# Designing a minibinder against peptide methionine sulfoxide reductase MsrB

The surface of MsrB covered by this 65-residue minibinder joins two distant stretches of sequence. A charged helix and its preceding loop form one side, while a proline-rich loop and a helix bearing an exposed tyrosine form the other.

Target sequence: MRSRNPIAQENDKGDYIIKRSESEWKQKLDPLQFEILRNAGTERAFSGQLYDNKKPGIYYSAATGQPLFLSDAKYDSGCGWPSFFEPVTEGAILYRTDRSHGMIRTEIIDSSSGSHLGHVFDDGPPPTGLRYCMNSAAMIFVGIDEVPPPLVSYYMENYATEKEKDAVKNFPGK

Starting binder: MSASDRFFLILPPAERRRARRELRRLYLELRPRMSPEQRREWEEMMRENFGEEALRELLRAAAAQ

Computed backbone of the complex, before any changes:
């Protein structure tokens, strides 16, 4: 019951393990990635490469390589963006109140860099009742038997917490 | 991740040297499991972030395995 609604949470303290200036992020990220991850942009509905992805694997932050969601939490919401009912670990996602565009929504950011990912809503499926609505350009997908790309591999070796390492290592359980 | 990932370009010199060594070690460890396409991705990452000499060093180390 209580996990159904993180909407009122404000837990971003600005204290990220990976800190860069906005000009450094702009140098690192391509223009669409920068607009989404650093300027809280939103890709067009149904346009993202990961919307239709059904492969088993793990979704990582495109900014830092931090693991965010397991494919087991992905579901078809029909909303036009990749949707998940829970993050990979409790601390992967931070929450901020977003009052832009005449709405009150809960923004979700990666905990490693404070990069914008999307929003969370309370219209999701069991077991959480939550819908983490994600921009595809904010994520890197790595299939279950694929070797991670360099950013992801480096994060996992140099920044990942023990909980993050365990979650990635134990997926899919076999 | 494409060859356009430039995360490592903006690191201070000491951190860039550590990243270069760590990425070389990871590449050599993981290389036996990589497809040719994945190897090209990692190799292009080395070139983009650390230059042609870093790439040549990586390829030489891989050949010596």
């Amino acid at each position: 019951m209580r996990s159904r609604n993180p909407i009122a949470q404000e837990n971003d303290k600005g204290d990220y393990i990976i800190k860069r200036s906005e000009s450094e992020w702009k140098q690192k990220l391509d223009p669409l990635q920068f607009e989404i991850l650093r300027n809280a942009g939103t890709e067009r509905a149904f346009s993202g490469q990961l919307y239709d992805n059904k492969k088993p694997g793990i979704y990582y932050s495109a900014a830092t390589g931090q693991p965010l969601f397991l494919s087991d939490a992905k579901y078809d919401s029909g909303c036009g963006w990749p949707s998940f009912f829970e993050p990979v670990t409790e601390g992967a996602i931070l929450y901020r109140t977003d009052r832009s565009h005449g709405m009150i929504r809960t923004e979700i950011i990666d905990s490693s860099s404070g990069s914008h990912l999307g929003h969370v809503f309370d219209d999701g499926p069991p077991p959480t009742g939550l819908r983490y609505c994600m921009n595809s350009a904010a994520m890197i997908f790595v299939g279950i038997d694929e070797v991670p790309p360099p950013l992801v591999s480096y994060y996992m070796e140099n920044y990942a917490t023990e909980k993050e390492k365990d979650a990635v290592k134990n997926f899919p359980g076999k | 991740m494409s060859a356009s990932d430039r995360f490592f370009l903006i690191l201070p010199p000491a951190e860039r040297r550590r990243a270069r060594r760590e990425l070389r070690r990871l590449y050599l460890e993981l290389r036996p499991r990589m497809s040719p396409e994945q190897r090209r991705e990692w190799e292009e990452m080395m070139r983009e972030n650390f230059g042609e000499e870093a790439l040549r060093e990586l390829l030489r180390a891989a050949a010596a395995q």

Each round makes two substitutions in the running best, initially the starting binder. All structures and effects on binding are computed, and none has been tested experimentally. Target residues are identified as such, and all others belong to the binder.

## 1. F7I and A19Y

Phe7, in the binder's N-terminal loop, nestles among target Ile18, Lys28 and Leu151, while Ala19 in helix 1 meets target Tyr154. With F7I and A19Y, the design is predicted to bind far more weakly, and the pair is dropped. No reliable pose emerges, so lost aromatic packing and crowding at position 19 are only possible explanations.

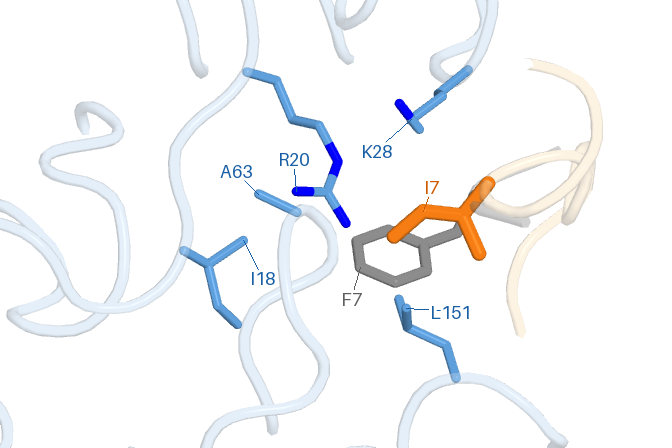
F7I near target Ile18, Lys28 and Leu151, with the old side chain gray, the new one orange and target residues blue. Dashes in these pictures mark polar contacts in a single prediction; the discussion ignores those that don't recur across predictions.

## 2. L23V and L26F

L23V shortens a helix 1 leucine touching target Tyr154, and L26F enlarges one lying against target Ser153 and Glu157. The variant comes out behind in the prediction. Phe26 reaches target Tyr154, but Val23 leaves it, and Trp42 loses its hydrogen bond to the target backbone. The redistributed bulk may unsettle neighbouring contacts.

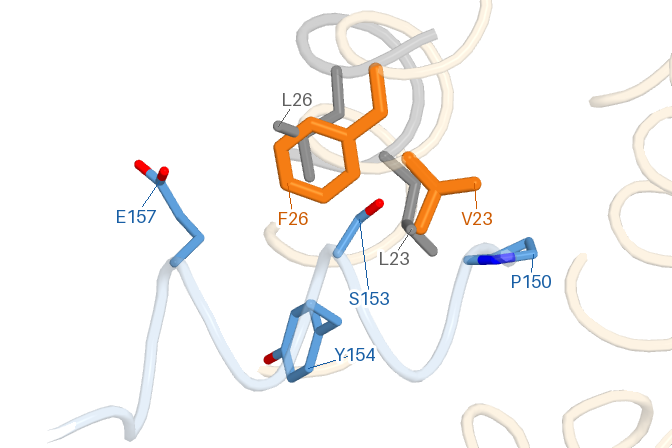
L23V and L26F beside target Pro150, Ser153, Tyr154 and Glu157.

## 3. R25K and W42Y

Arg25 in helix 1 forms a salt bridge with target Glu157. Trp42 in helix 2 hydrogen-bonds to the backbone of target Pro148 and covers target Pro149, Pro150 and Ser153. After R25K and W42Y, the modelled interaction gets much weaker. Lys25 makes no lasting contact, and Tyr42 retains only target Pro150. Either loss could matter, since lysine lacks arginine's reach and tyrosine lacks the indole's breadth and donor geometry.

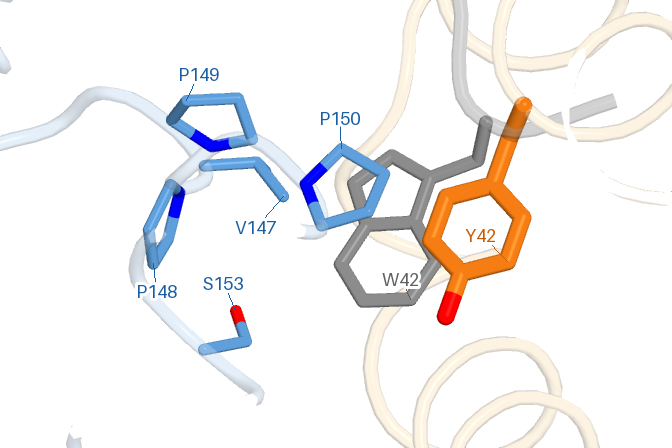
W42Y against target Pro148, Pro149, Pro150 and Ser153.

## 4. M1F and I10E

M1F and I10E alter the N-terminal loop, where Met1 touches target Ile140 and Ile10 rests on target Arg20 and Glu24. Predicted binding weakens. Phe1 only grazes the target, and Phe7 loses target Lys28. Glu10 hydrogen-bonds to target Gln27 but sits near target Glu24, where charge repulsion may offset the gain.

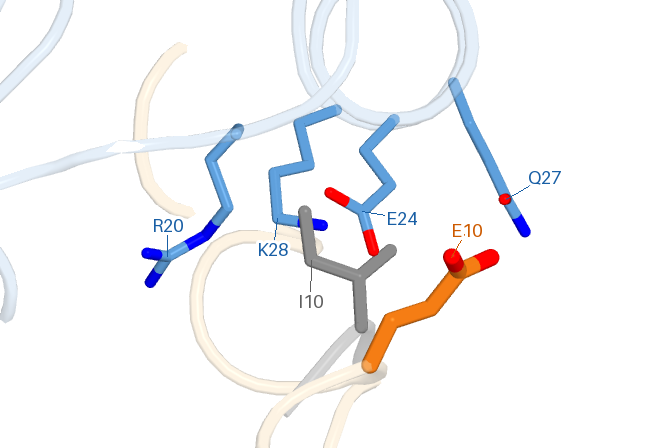
I10E among target Arg20, Glu24, Gln27 and Lys28.

## 5. A19I and E22S

Ala19 and Glu22 both contact target Tyr154 from helix 1, with Glu22 also near the like charge of target Glu157. A19I and E22S put the design far behind in the prediction. The binder shifts, Ile19 meets target Asn158, and Phe7 and Ile10 lose packing. As in round 1, position 19 may lack room for a larger residue, although shortening Glu22 could also contribute.

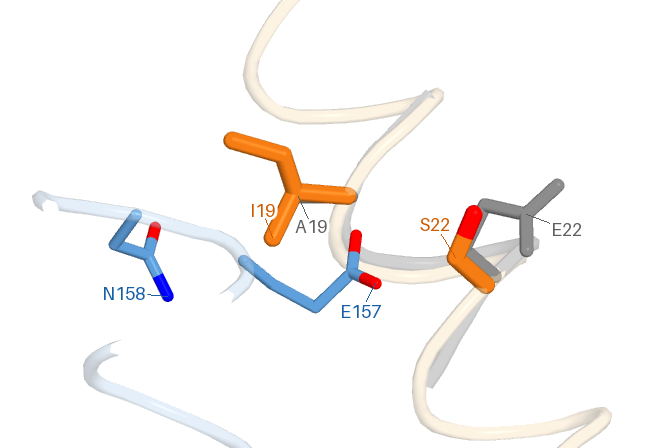
A19I and E22S near target Glu157 and Asn158, with the old binder overlaid on the new pose.

## 6. R6F and L30I

R6F replaces a loop arginine that hydrogen-bonds to the backbone of target Gln27, and L30I reshapes a helix 1 contact with target Val147. Much weaker binding is predicted. The binder cannot be placed with confidence, so the cause is uncertain, though a phenylalanine side chain cannot donate that hydrogen bond.

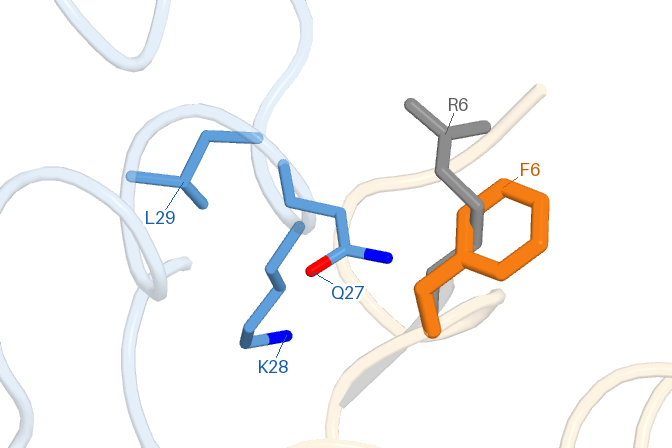
R6F beside target Gln27, Lys28 and Leu29.

## 7. I10Y and L11W

Ile10 lies against target Arg20 and Glu24, while its loop neighbour Leu11 just brushes that arginine. With I10Y and L11W, the modelled interaction gets weaker. Tyr10 turns to target Gln27 and Trp11 spans target Arg20 and Tyr154, but Phe7 loses target Ile18. The larger rings may gain their contacts at the expense of the loop's fit.

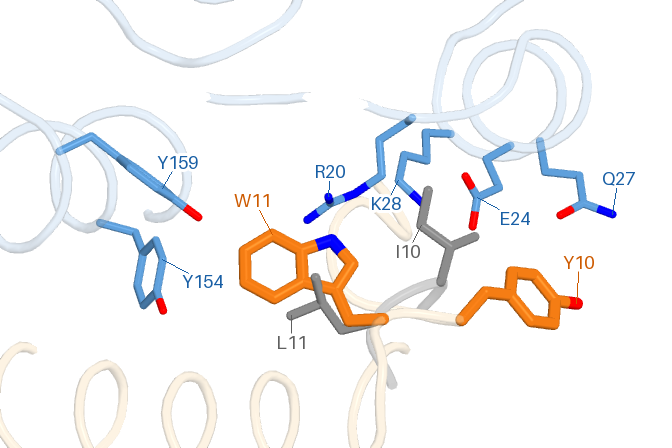
I10Y and L11W with target Arg20, Glu24, Gln27 and Tyr154.

## 8. I10W and M34L

I10W enlarges the residue facing target Arg20 and Glu24, while M34L changes a contact with target Val147 in the loop between the helices. This design is predicted to bind much more weakly. Leu34 keeps its partner and Trp10 contacts target Glu24 and Gln27, yet Trp42 loses its hydrogen bond and its packing against target Pro149. Either substitution may disturb the fit some distance away.

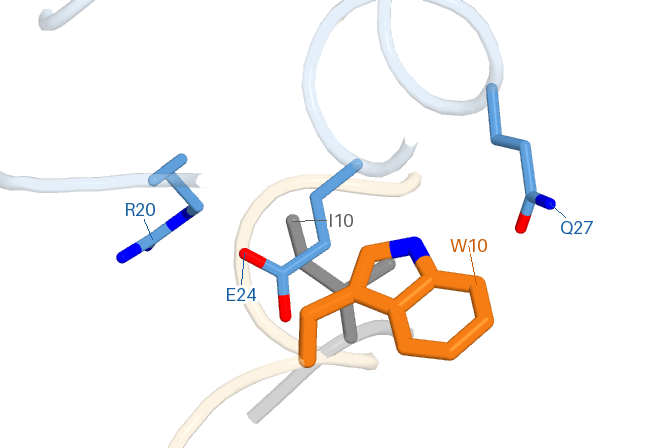
I10W near target Arg20, Glu24 and Gln27.

## 9. I10R and L23Y

Ile10, against target Arg20 and Glu24, and Leu23, against target Tyr154, become more polar through I10R and L23Y. The prediction places the pair far behind the starting binder, which remains the running best. Without a dependable pose, contacts cannot explain the result.

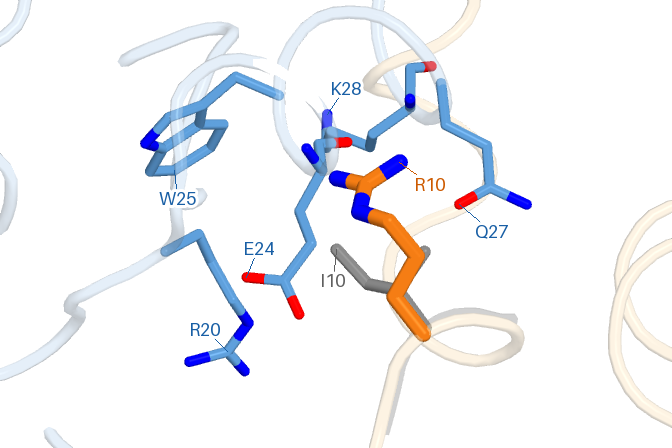
I10R near target Arg20, Glu24 and Lys28, with the variant overlaid on the earlier design's pose.

## 10. P12D and Q38M

P12D replaces a loop proline with no stable target contact, and Q38M a helix 2 glutamine that skims target Glu146 and Val147. The variant is predicted to bind more tightly and becomes the running best. Asp12 stays clear of the target, whereas Met38 settles against target Pro148 and Pro149. A flexible nonpolar chain plausibly suits these rings, although its effect cannot be separated from that of P12D.

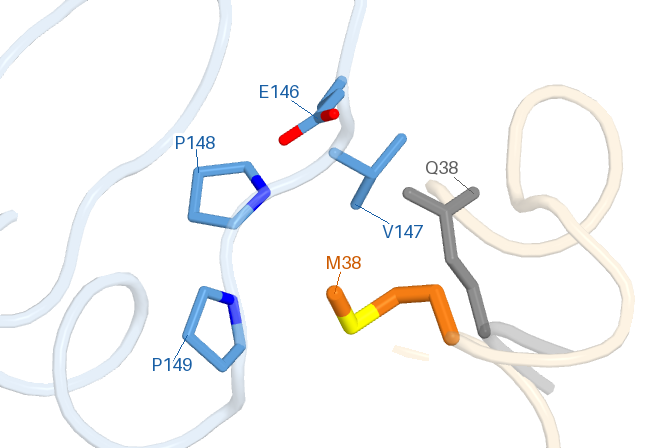
Q38M beside target Glu146, Val147, Pro148 and Pro149.

## 11. L9Y and E15Y

Neither Leu9 in the loop nor Glu15 in helix 1 contacts the target consistently. Adding L9Y and E15Y to the new running best makes the modelled interaction much weaker. Neither tyrosine finds a steady partner, and Phe7 loses target Ile18. This suggests an indirect effect on the loop but hardly explains so large a decline.

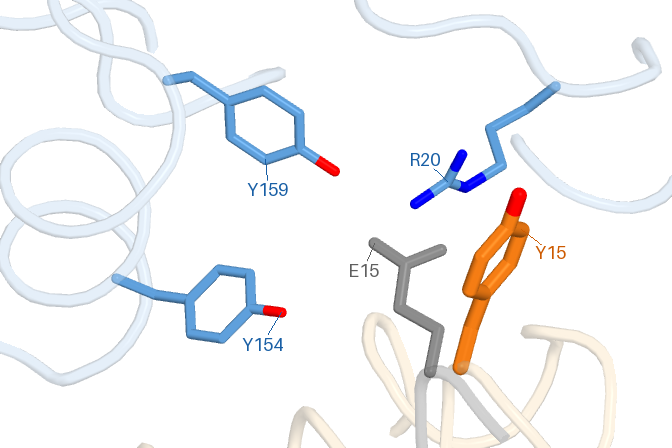
E15Y with target Arg20, Tyr154 and Tyr159.

## 12. A3F and F8Y

In the N-terminal loop, Ala3 lightly touches target Gln33 and Phe8 leans on target Tyr154. A3F with F8Y comes out behind in the prediction. Phe3 gains packing against target Ile140, Pro149 and Leu151, and Tyr8 keeps its partner, so the contacts offer no clear explanation. Burying the new hydroxyl could carry a cost.

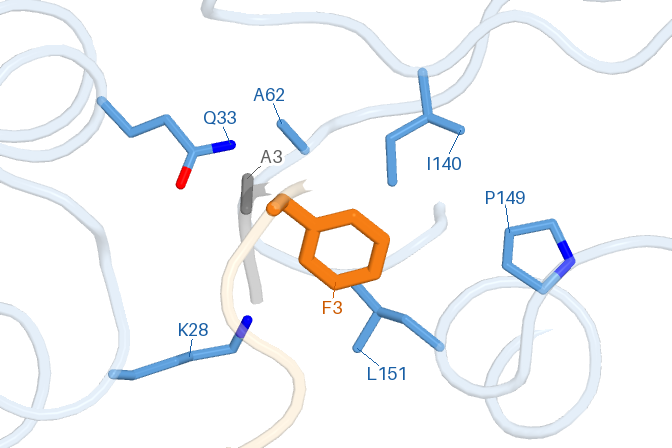
A3F near target Gln33, Ile140, Pro149 and Leu151.

## 13. I10L and L26Y

I10L moves a side-chain branch beside target Arg20 and Glu24, while L26Y replaces the leucine covering target Ser153 and Glu157. Predicted binding weakens sharply. Tyr26 keeps both partners, but Leu10 trades target Arg20 for target Lys28. Isoleucine's shape may matter, or an aromatic ring may fit position 26 poorly, which would also agree with round 2.

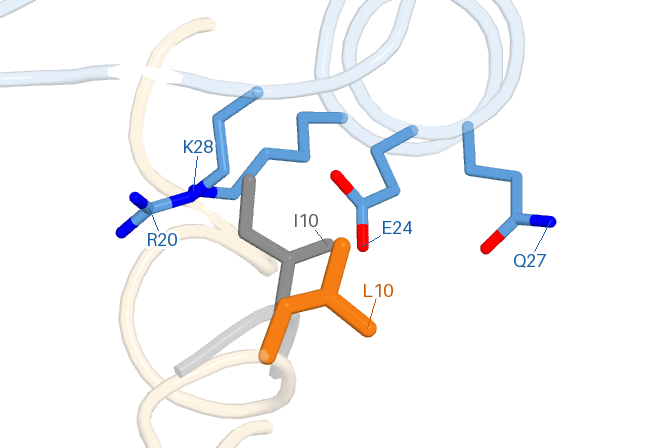
I10L among target Arg20, Glu24, Gln27 and Lys28.

## 14. F8M and R25K

Phe8 contacts target Tyr154, and in the current running best Arg25 only grazes target Glu157. With F8M and R25K, the design is predicted to bind more weakly. Met8 still reaches the tyrosine, but Lys25 disengages and Phe7 loses target Ile18. Phe8 may help position its neighbour, although the shorter lysine could equally be responsible.

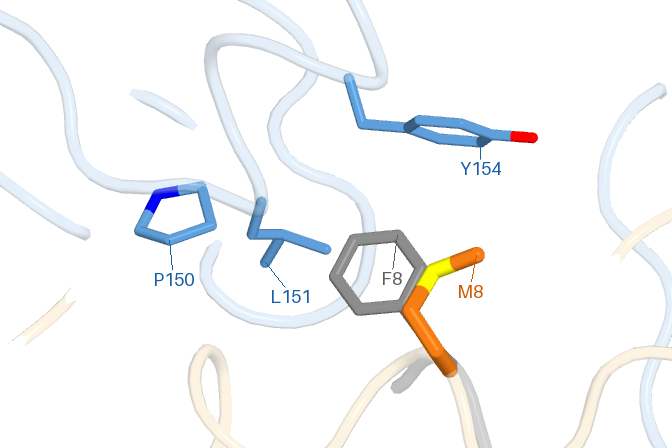
F8M beside target Pro150, Leu151 and Tyr154.

## 15. L11E and E22F

Leu11 brushes target Arg20 and Tyr154, while Glu22 now hydrogen-bonds to target Asn158 and remains near target Glu157. L11E and E22F leave the design far behind in the prediction. No trustworthy pose is available to explain why, though any relief of charge repulsion at position 22 appears insufficient in this pairing.

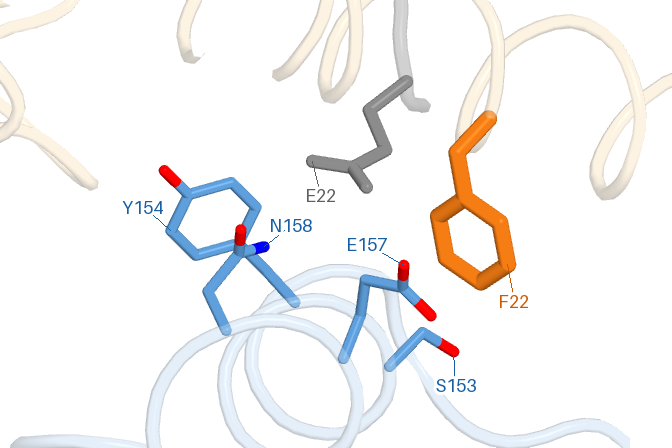
E22F with target Ser153, Tyr154, Glu157 and Asn158.

## 16. M34F and E41S

M34F changes the loop residue resting on target Val147, and E41S shortens a helix 2 residue at the edge of target Pro149 and Pro150. The modelled interaction becomes far weaker. Phe34 keeps the valine contact and Ser41 still skims target Pro150, so the contacts leave the decline unexplained.

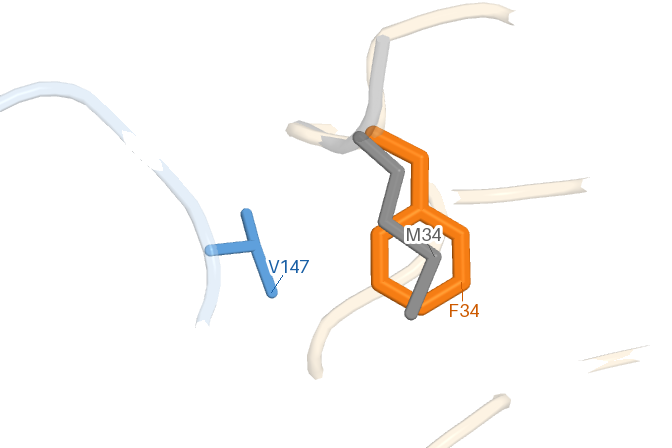
M34F against target Val147.

## 17. A3S and S4A

Near the N-terminus, Ala3 scarcely reaches target Gln33, and Ser4 hydrogen-bonds to the backbone of target Ala62. Exchanging them through A3S and S4A puts the design ahead in the prediction, and both substitutions are carried forward. Neither new residue holds a target contact, but Asp5 gains packing against target Leu151. Releasing the hydrogen bond may let the loop settle more favourably.

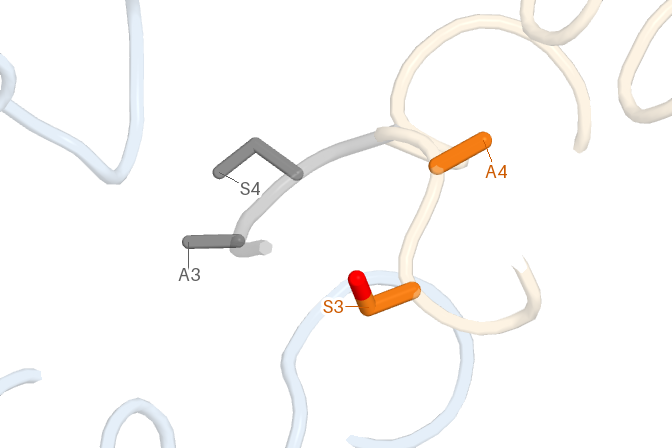
A3S and S4A, with the old binder overlaid on the new pose and no target residue close enough to draw.

## 18. R6D and I10Y

Arg6 bonds to the backbone of target Gln27 and lies along target Lys28, while Ile10 touches target Arg20, Glu24 and Gln27. After R6D and I10Y, binding is predicted to be much weaker. Asp6 lacks the backbone bond, Tyr10 engages only target Gln27, and Asp5 loses both its salt bridge to target Lys28 and its new packing. Adjacent aspartates, the bulky tyrosine or both may distort the loop.

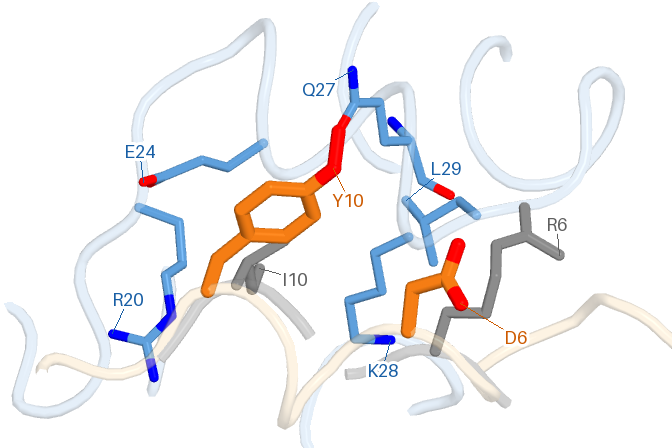
R6D and I10Y near target Arg20, Glu24, Gln27 and Lys28.

## 19. L9S and M34L

L9S replaces a loop leucine in glancing contact with target Gln27, and M34L the methionine against target Val147. The pair falls far behind in the prediction and is not kept. No reliable pose reveals the cause, but rounds 8, 11 and 16 also fit the idea that these residues support the binder's own shape.

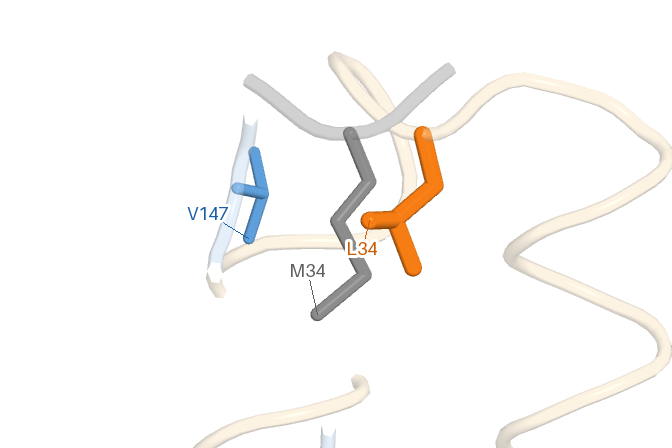
M34L beside target Val147.

## The resulting design and its interface

The overall best is the design from round 17, which carries A3S, S4A, P12D and Q38M. It is predicted to bind far more tightly than the starting binder, and its interface is modelled with confidence.

Final binder: MSSADRFFLILDPAERRRARRELRRLYLELRPRMSPEMRREWEEMMRENFGEEALRELLRAAAAQ

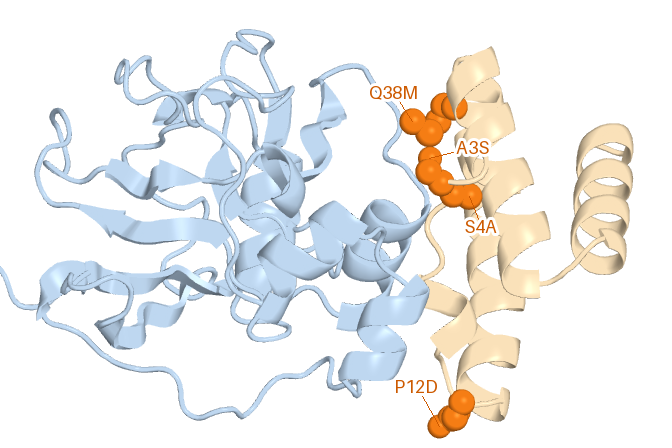
The final complex, with the target pale blue, the binder pale orange and side chains that differ from the start shown as orange spheres.

Because every substitution is tested in a pair, preferences at single positions remain inferences. On the target's charged side, the predictions favour an aromatic Phe7 against target Ile18, Lys28 and Leu151, and a compact, branched Ile10 against target Arg20 and Glu24. Around them, Asp5 and Glu15 form salt bridges with target Lys28 and Arg20 respectively, and Arg6 donates a hydrogen bond to the target backbone.

Around target Tyr154, the favoured arrangement combines Phe8, a small Ala19, Glu22 and an aliphatic Leu23, with Leu26 alongside and Arg25 reaching target Glu157. The proline-rich stretch appears to suit nonpolar cover, with Leu30 and Met34 on target Val147 and Met38, Trp42 and Met45 over the prolines, where the indole also supplies a backbone hydrogen bond.

The predictions disfavour pairs that replace Ile10 or Met34, enlarge positions 19 or 26, or add aromatic bulk to the N-terminal loop, even when new contacts appear. They favour extending nonpolar coverage of the target's prolines while leaving Phe7, Ile10 and Trp42 seated.